# A helical minibinder against a Rhizobiaceae response regulator domain

The starting design is a 71-residue minibinder that sets two helices against a response regulatory domain-containing protein from Rhizobiaceae. All structures and binding outcomes here are computed predictions, and none comes from an experiment.

Target: MPQKAVVLIVEDEPLIRFDTLDTLENVGHSALEAANADEAMVLFRNHSDLDIVVTDVNMAGSMDGIQLAQRIRAMRPSVRIIITSGVVHLDPMLLPANTIFIRKPYTHEALLASIHEFLA

Starting design: PPPGLSVPEQIAWLQRYLAFAQSVEAKQIHRLRAMERDGDTDEAKRRRLENYLGKARAAIRSYRAQLRVLQ

In silico complex, binder last:
Amino acid sequence: MPQKAVVLIVEDEPLIRFDTLDTLENVGHSALEAANADEAMVLFRNHSDLDIVVTDVNMAGSMDGIQLAQRIRAMRPSVRIIITSGVVHLDPMLLPANTIFIRKPYTHEALLASIHEFLA
Amino acid sequence: PPPGLSVPEQIAWLQRYLAFAQSVEAKQIHRLRAMERDGDTDEAKRRRLENYLGKARAAIRSYRAQLRVLQ
């Protein structure tokens, strides 16, 4: 039986955010959405049941996706993080623990495989 | 496209995002047609799908225009 997760999607591109939300809900995951890191932190603080955060690297606002991931890790070490980027090649050695990188726009299969890996 | 990309990298980025926007357009068209076929009268659902369809079409126009400039 596939495990269900509560996933926070942090993505400023509306089409990607919508498609990601739709993909996760179609397979039975609960999904929350934020357009930037500030909205993401509000949701993160208000939802202690979050299992996974999917965040874009390049976001306008108070912090980028790497900084957001580092802050989430410091606050809740158990939360798993998927970092996405449209163009930046990220060195895996620079990523926090329990973090996976996916290039945008990502396929349904790539996203779901990464989530499955975390839940296995 | 993100700043700092070479022209070939900008083209590749735009092509990927154009293909993605086209897939979103097709999905919403399919869903709207299914609503009509099934007699689904949920007006909030229809408006949401039409809104995303419009956004996908605007993105397609924008990416195509940008590609014309670069190619």
């Amino acid at each position: 039986m596939p495990q269900k997760a509560v996933v926070l999607i942090v993505e400023d591109e509306p089409l990607i955010r919508f498609d990601t939300l739709d993909t996760l809900e179609n397979v039975g995951h609960s999904a929350l959405e934020a357009a930037n890191a500030d909205e993401a932190m509000v949701l993160f603080r208000n939802h202690s049941d979050l299992d996974i955060v999917v965040t874009d690297v390049n976001m306008a606002g108070s912090m980028d996706g790497i900084q957001l991931a580092q802050r989430i890790r410091a606050m809740r070490p158990s939360v798993r993080i998927i970092i996405t980027s449209g163009v930046v090649h990220l060195d895996p050695m620079l990523l926090p623990a329990n973090t996976i990188f996916i290039r945008k726009p990502y396929t349904h299969e790539a996203l779901l495989a990464s989530i499955h890996e975390f839940l296995a | 496209p993100p700043p700092g990309l070479s022209v070939p990298e900008q083209i590749a980025w735009l092509q990927r995002y154009l293909a993605f926007a086209q897939s979103v357009e097709a999905k919403q068209i399919h869903r709207l047609r299914a609503m009509e076929r099934d007699g689904d009268t949920d007006e909030a659902k229809r408006r949401r799908l039409e809104n995303y369809l419009g956004k996908a079409r605007a993105a397609i126009r924008s990416y195509r225009a940008q590609l014309r400039v670069l190619q």

Helix 1 of the binder supplies most of the contact. Its Phe20 lies against target Leu15, Ile16, Asp19 and Pro105, its Tyr17 against Ile16, Lys104 and Pro105, its Val24 against Leu15, and its Gln28 against Phe18. Binder Lys27 forms salt bridges with target Asp19 and Asp22, and binder Arg31 also pairs with Asp22. At the other end, binder Pro2 and Arg16 reach the target around Gly86 and Val87. From helix 2, Tyr52 meets target Phe18 and Ala56 meets target Leu15.

Each step makes substitutions in the best binder so far, called the template, and is compared with it.

1. K27H leaves predicted binding about the same. Lys27 loses its salt bridges to target Asp19 and Asp22, and the shorter, mostly neutral histidine only grazes Asp22, Asn26 and His108. Binder Val24 gains contact with target Asp19, while binder Ala56 leaves target Leu15. The lysine's charge pairs seem dispensable in this pose. The template is unchanged.

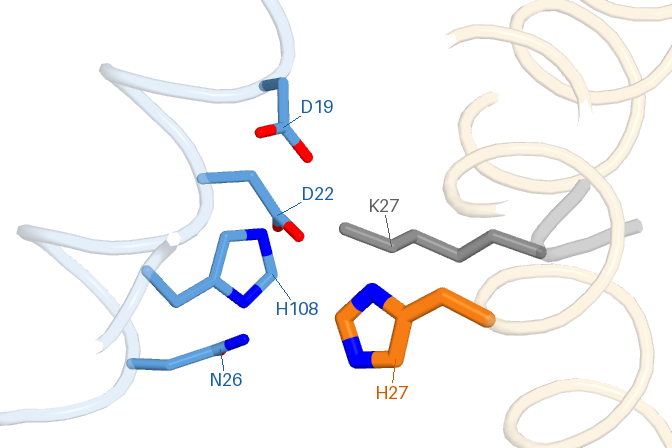
K27H, with the old side chain in gray, the new one in orange and target Asp19, Asp22, Asn26 and His108 in blue. Dashes in these pictures mark polar contacts in a single prediction; only those that persist from model to model count as bonds in the text.

2. L5P is predicted to impair binding. Leu5 sits in the binder's N-terminal loop without lasting target contact, and the variant cannot be placed reliably, so contacts do not explain the loss. Proline may restrict the backbone leading into helix 1. Leu5 stays.

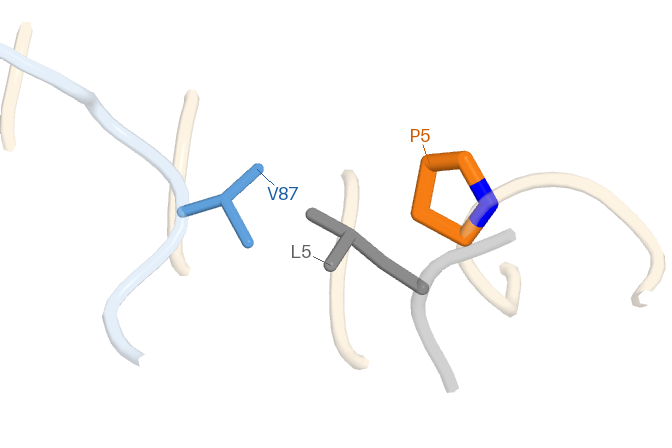
L5P, shown with target Val87.

3. With F20Y, predicted binding is essentially unchanged. The substitution adds a hydroxyl to the ring that rests on target Leu15, Ile16, Asp19 and Pro105. The variant's pose is uncertain, so it is unclear whether tyrosine keeps those contacts. The template retains Phe20.

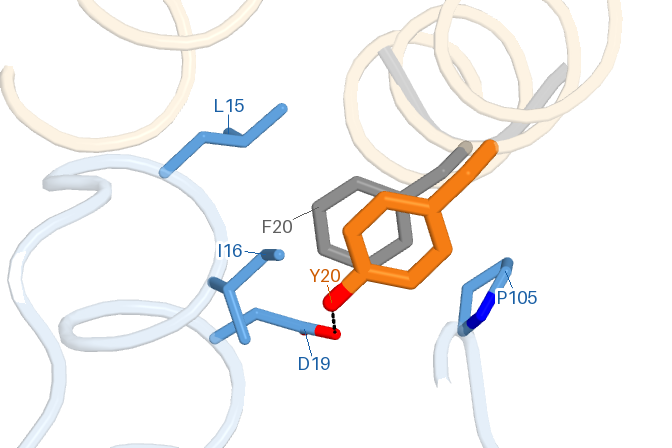
F20Y with target Leu15, Ile16, Asp19 and Pro105.

4. P2L/W13T is expected to reduce affinity. In the template, loop residue Pro2 touches target Val87, and Trp13 on helix 1 brushes target Gly86. The new contacts cannot be modelled with confidence. Threonine's low helix propensity could contribute, but the effects of the two substitutions cannot be separated. Neither is kept.

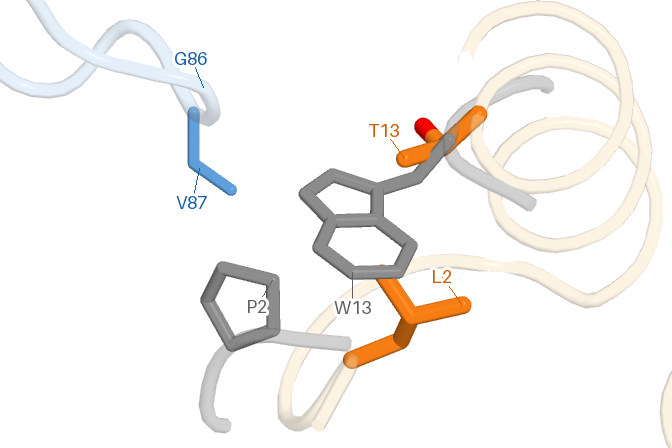
P2L/W13T with target Gly86 and Val87.

5. V24M is predicted to be harmful. Val24 sits against target Leu15 in the middle of helix 1's binding face. The longer methionine may fit poorly there, although no dependable pose is available to show this. Valine remains.

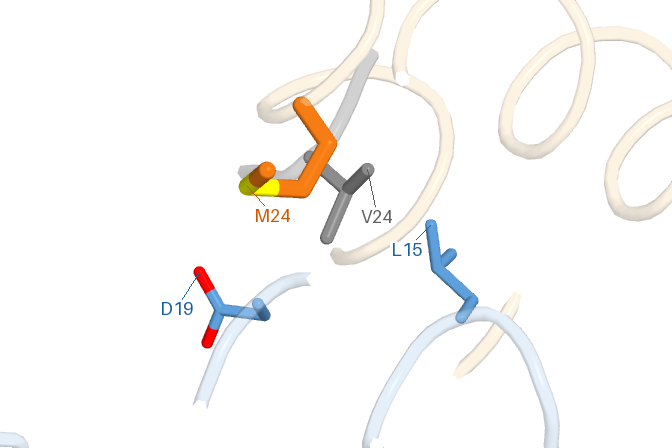
V24M with target Leu15 and Asp19.

6. Predicted binding is reduced by A21M/Y52E. Ala21 on helix 1 only skims target Leu15, while Tyr52 on helix 2 leans on target Phe18. The variant's placement is uncertain. Either added bulk at position 21 or a carboxylate replacing a ring beside Phe18 could be responsible, and both are dropped.

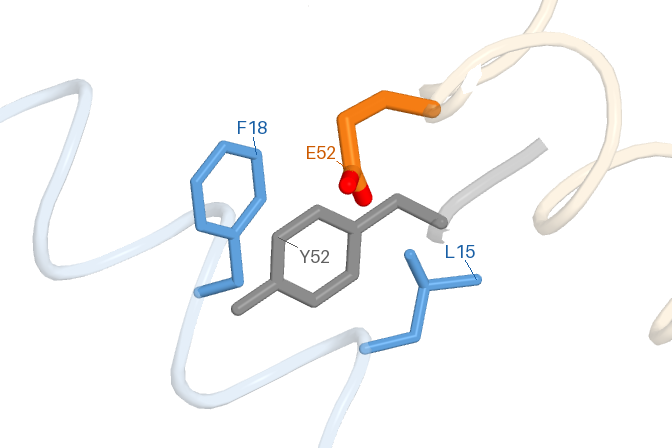
Y52E with target Leu15 and Phe18.

7. P2F/W13E is predicted to be harmless, with no clear gain. Glu13 replaces tryptophan's marginal contact at target Gly86 with a salt bridge to target Arg103, but Phe2 gives up proline's contact with target Val87. Binder Val24 also picks up target Asp19. These changes may offset one another, or each may matter little. The template stands.

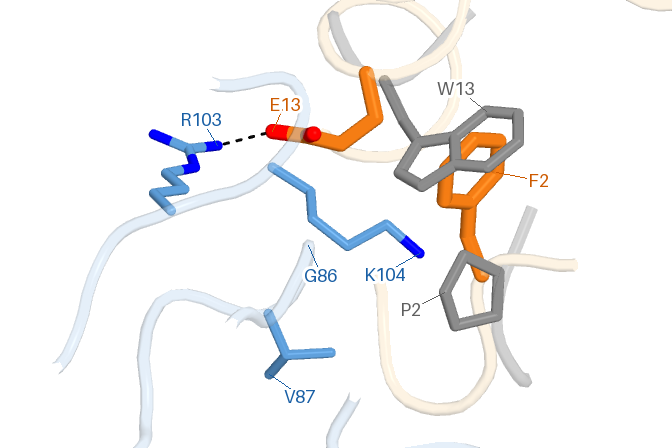
P2F/W13E with target Gly86, Val87, Arg103 and Lys104.

8. R16Q is predicted to impair binding. Binder Arg16 hydrogen-bonds to the backbone of target Gly86 and lies along target Arg103 and Pro105, despite sharing Arg103's charge. Glutamine removes that repulsion but may be too short to preserve the contacts, a point its uncertain pose leaves open. Arg16 is retained.

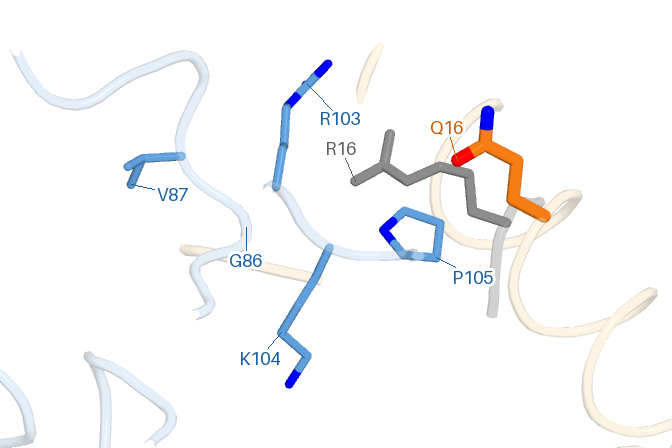
R16Q with target Gly86, Val87, Arg103, Lys104 and Pro105.

9. K27R/R48K is predicted to improve binding. Arg27 keeps the salt bridge to target Asp19 and exchanges the one to Asp22 for a hydrogen bond to His108, while binder Val24 gains contact with Asp19. Position 48 on helix 2 makes no persistent contact before or after. Arginine's broad hydrogen-bonding head is a plausible contributor, but neither substitution is tested alone. Both enter the template.

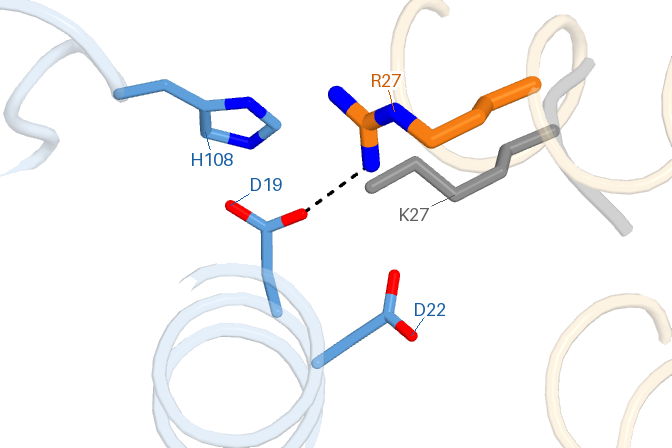
K27R with target Asp19, Asp22 and His108.

10. Y17E is expected to reduce affinity sharply. The ring of binder Tyr17 covers target Ile16, Lys104 and Pro105, and the variant has no reliable pose. Glutamate probably suits this largely nonpolar patch poorly, even with a lysine nearby. Tyr17 stays.

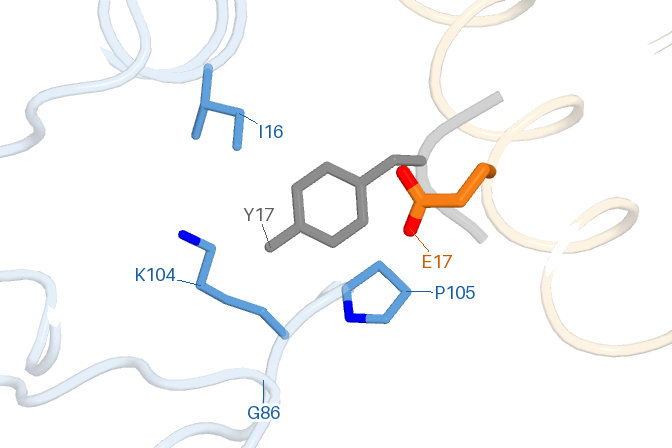
Y17E with target Ile16, Gly86, Lys104 and Pro105.

11. With Q28L, predicted binding is greatly improved. Like glutamine, Leu28 contacts target Phe18, but its wholly nonpolar side chain probably matches the ring better. The binder also shifts. Its Arg27 adds a salt bridge to target Asp22, and its Arg31 now lies against Phe18 and pairs with Glu25. At the other end, binder Pro2 leaves target Val87, and binder Arg16 loses both its hydrogen bond to target Gly86 and its unfavorable closeness to Arg103. This design becomes the template.

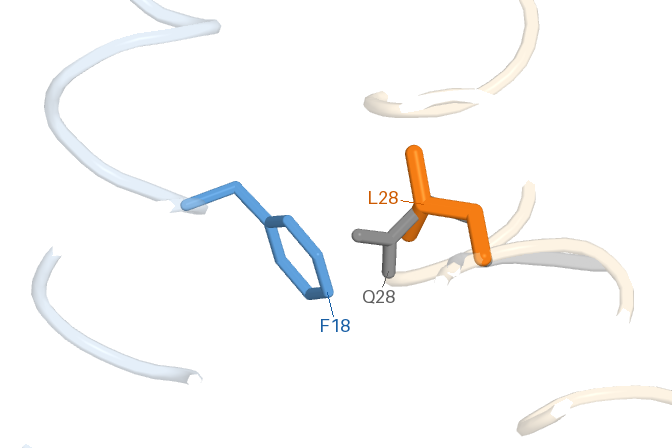
Q28L with target Phe18, the old binder superimposed on the new pose.

12. L49N is predicted to be neutral. Leu49 on helix 2 has only a glancing contact with target Phe18, and asparagine makes no consistent contact, so little seems to be lost at this edge of the interface. The template keeps leucine.

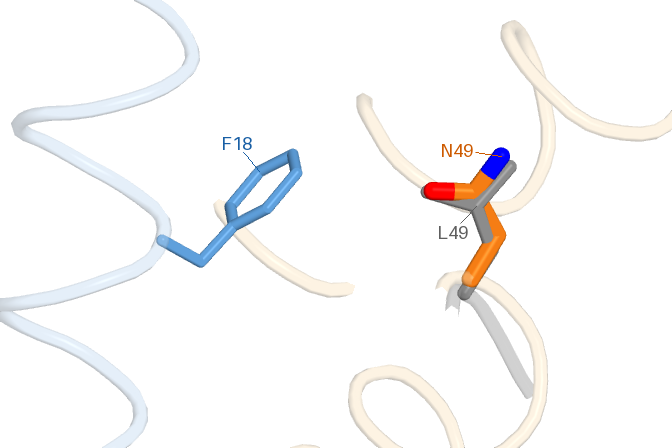
L49N with target Phe18.

13. L28V/Y52W makes little difference to predicted binding. Val28 still meets target Phe18. In the current pose, binder Tyr52 rests against target Pro14, Phe18 and Glu33 and hydrogen-bonds to Arg17 and Glu33. Tryptophan covers the same surface but bonds to the Pro14 backbone instead. Binder Arg27 gains contact with Phe18, and binder Lys48 loses its packing against Glu33. Preserved nonpolar contact may explain why the pair is tolerated. It is not carried forward.

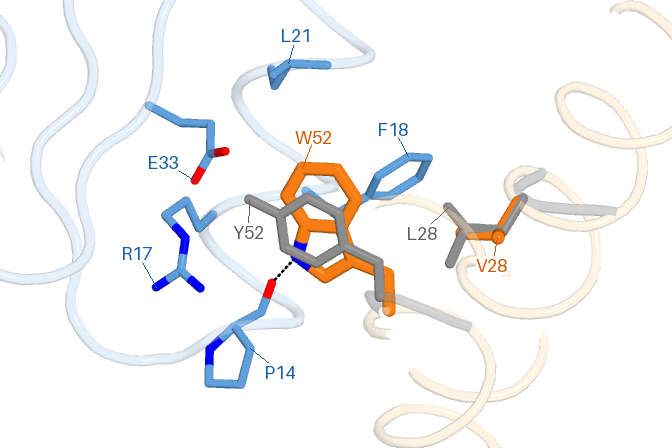
L28V/Y52W with target Pro14, Arg17, Phe18, Leu21 and Glu33.

14. R27V/L49F is predicted to be harmful. Both new side chains contact target Phe18, but position 27 loses its salt bridges to target Asp19 and Asp22. Binder Arg31 trades target Phe18 and Glu25 for a hydrogen bond to Asn26, and binder Lys48 no longer rests on target Glu33. Extra nonpolar contact apparently fails to repay the lost charge pairs in this pose, though neither substitution can be blamed alone. Both are discarded.

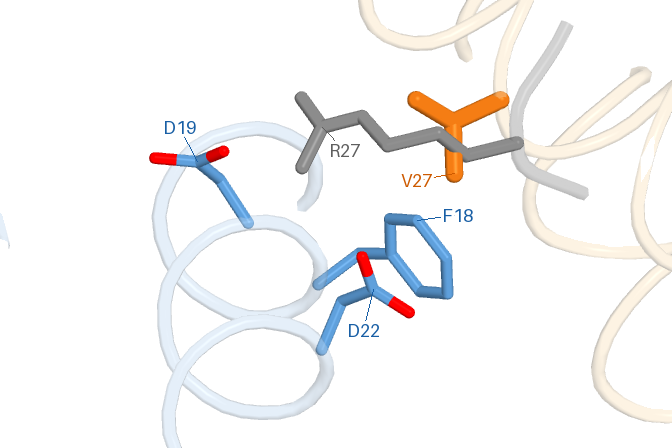
R27V with target Phe18, Asp19 and Asp22.

15. A21F is predicted to impair binding severely. Whereas alanine scarcely reaches target Leu15, phenylalanine presses on Leu15 and Ile16, and the binder moves. Its Phe20 loses target Leu15 and Asp19, and its Val24 loses Phe18. Its Arg16 and Tyr17 regain target Pro105, but Arg16 again approaches the positive target Arg103. The new ring seems to pry the central contacts apart. Ala21 stays.

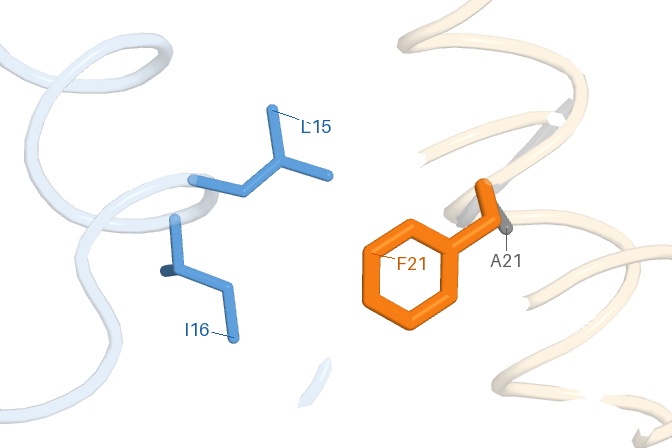
A21F with target Leu15 and Ile16, the old binder superimposed on the new pose.

16. V24M, now made on the current template, is expected to reduce affinity. Methionine keeps valine's contacts with target Leu15 and Phe18 and adds Asp19, so contacts alone do not explain the loss. Together with step 5, this suggests that compact valine fits the site better. The substitution is not adopted.

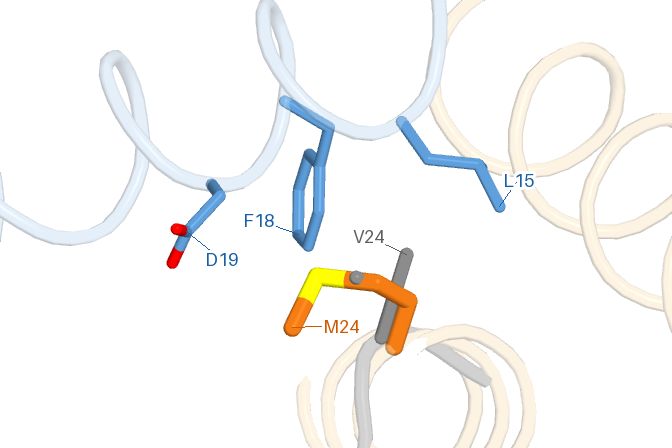
V24M with target Leu15, Phe18 and Asp19.

The best design is the template from step 11, carrying K27R/Q28L/R48K. Its predicted binding is greatly improved over the start, and its interface is modelled with confidence.

Final design: PPPGLSVPEQIAWLQRYLAFAQSVEARLIHRLRAMERDGDTDEAKRRKLENYLGKARAAIRSYRAQLRVLQ

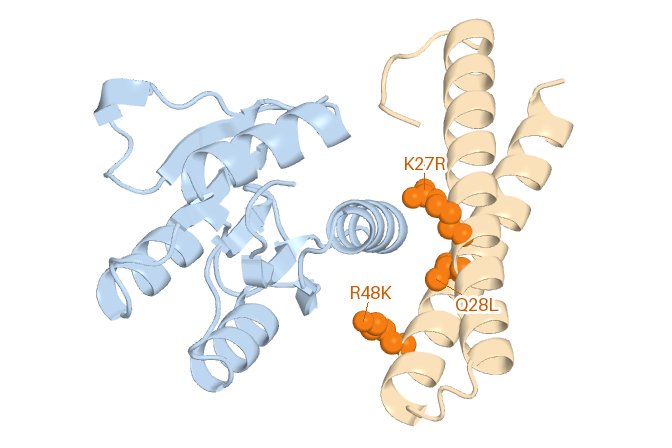
The final complex, with the target in pale blue, the binder in pale orange and the K27R/Q28L/R48K side chains as orange spheres.

The predictions favor a nonpolar binder face over target Leu15, Ile16 and Phe18, made of aromatic Phe20, compact Val24, aliphatic Leu28 and small Ala56. Leucine in place of glutamine at 28 gives the clearest predicted gain. Beside this face they favor long, positive side chains, with binder Arg27 and Arg31 engaging target Asp19, Asp22 and Glu25. On helix 2, an aromatic residue at 52 spans target Pro14, Phe18 and Glu33, supported by binder Lys55 against Pro14 and binder Lys48 paired with Glu33.

The predictions argue against a bulky ring at binder position 21, methionine at 24 and, in the earlier pose, glutamate at 17, glutamine at 16 or proline at 5. They also disfavor adding nonpolar contact around target Phe18 at the expense of the neighboring salt bridges.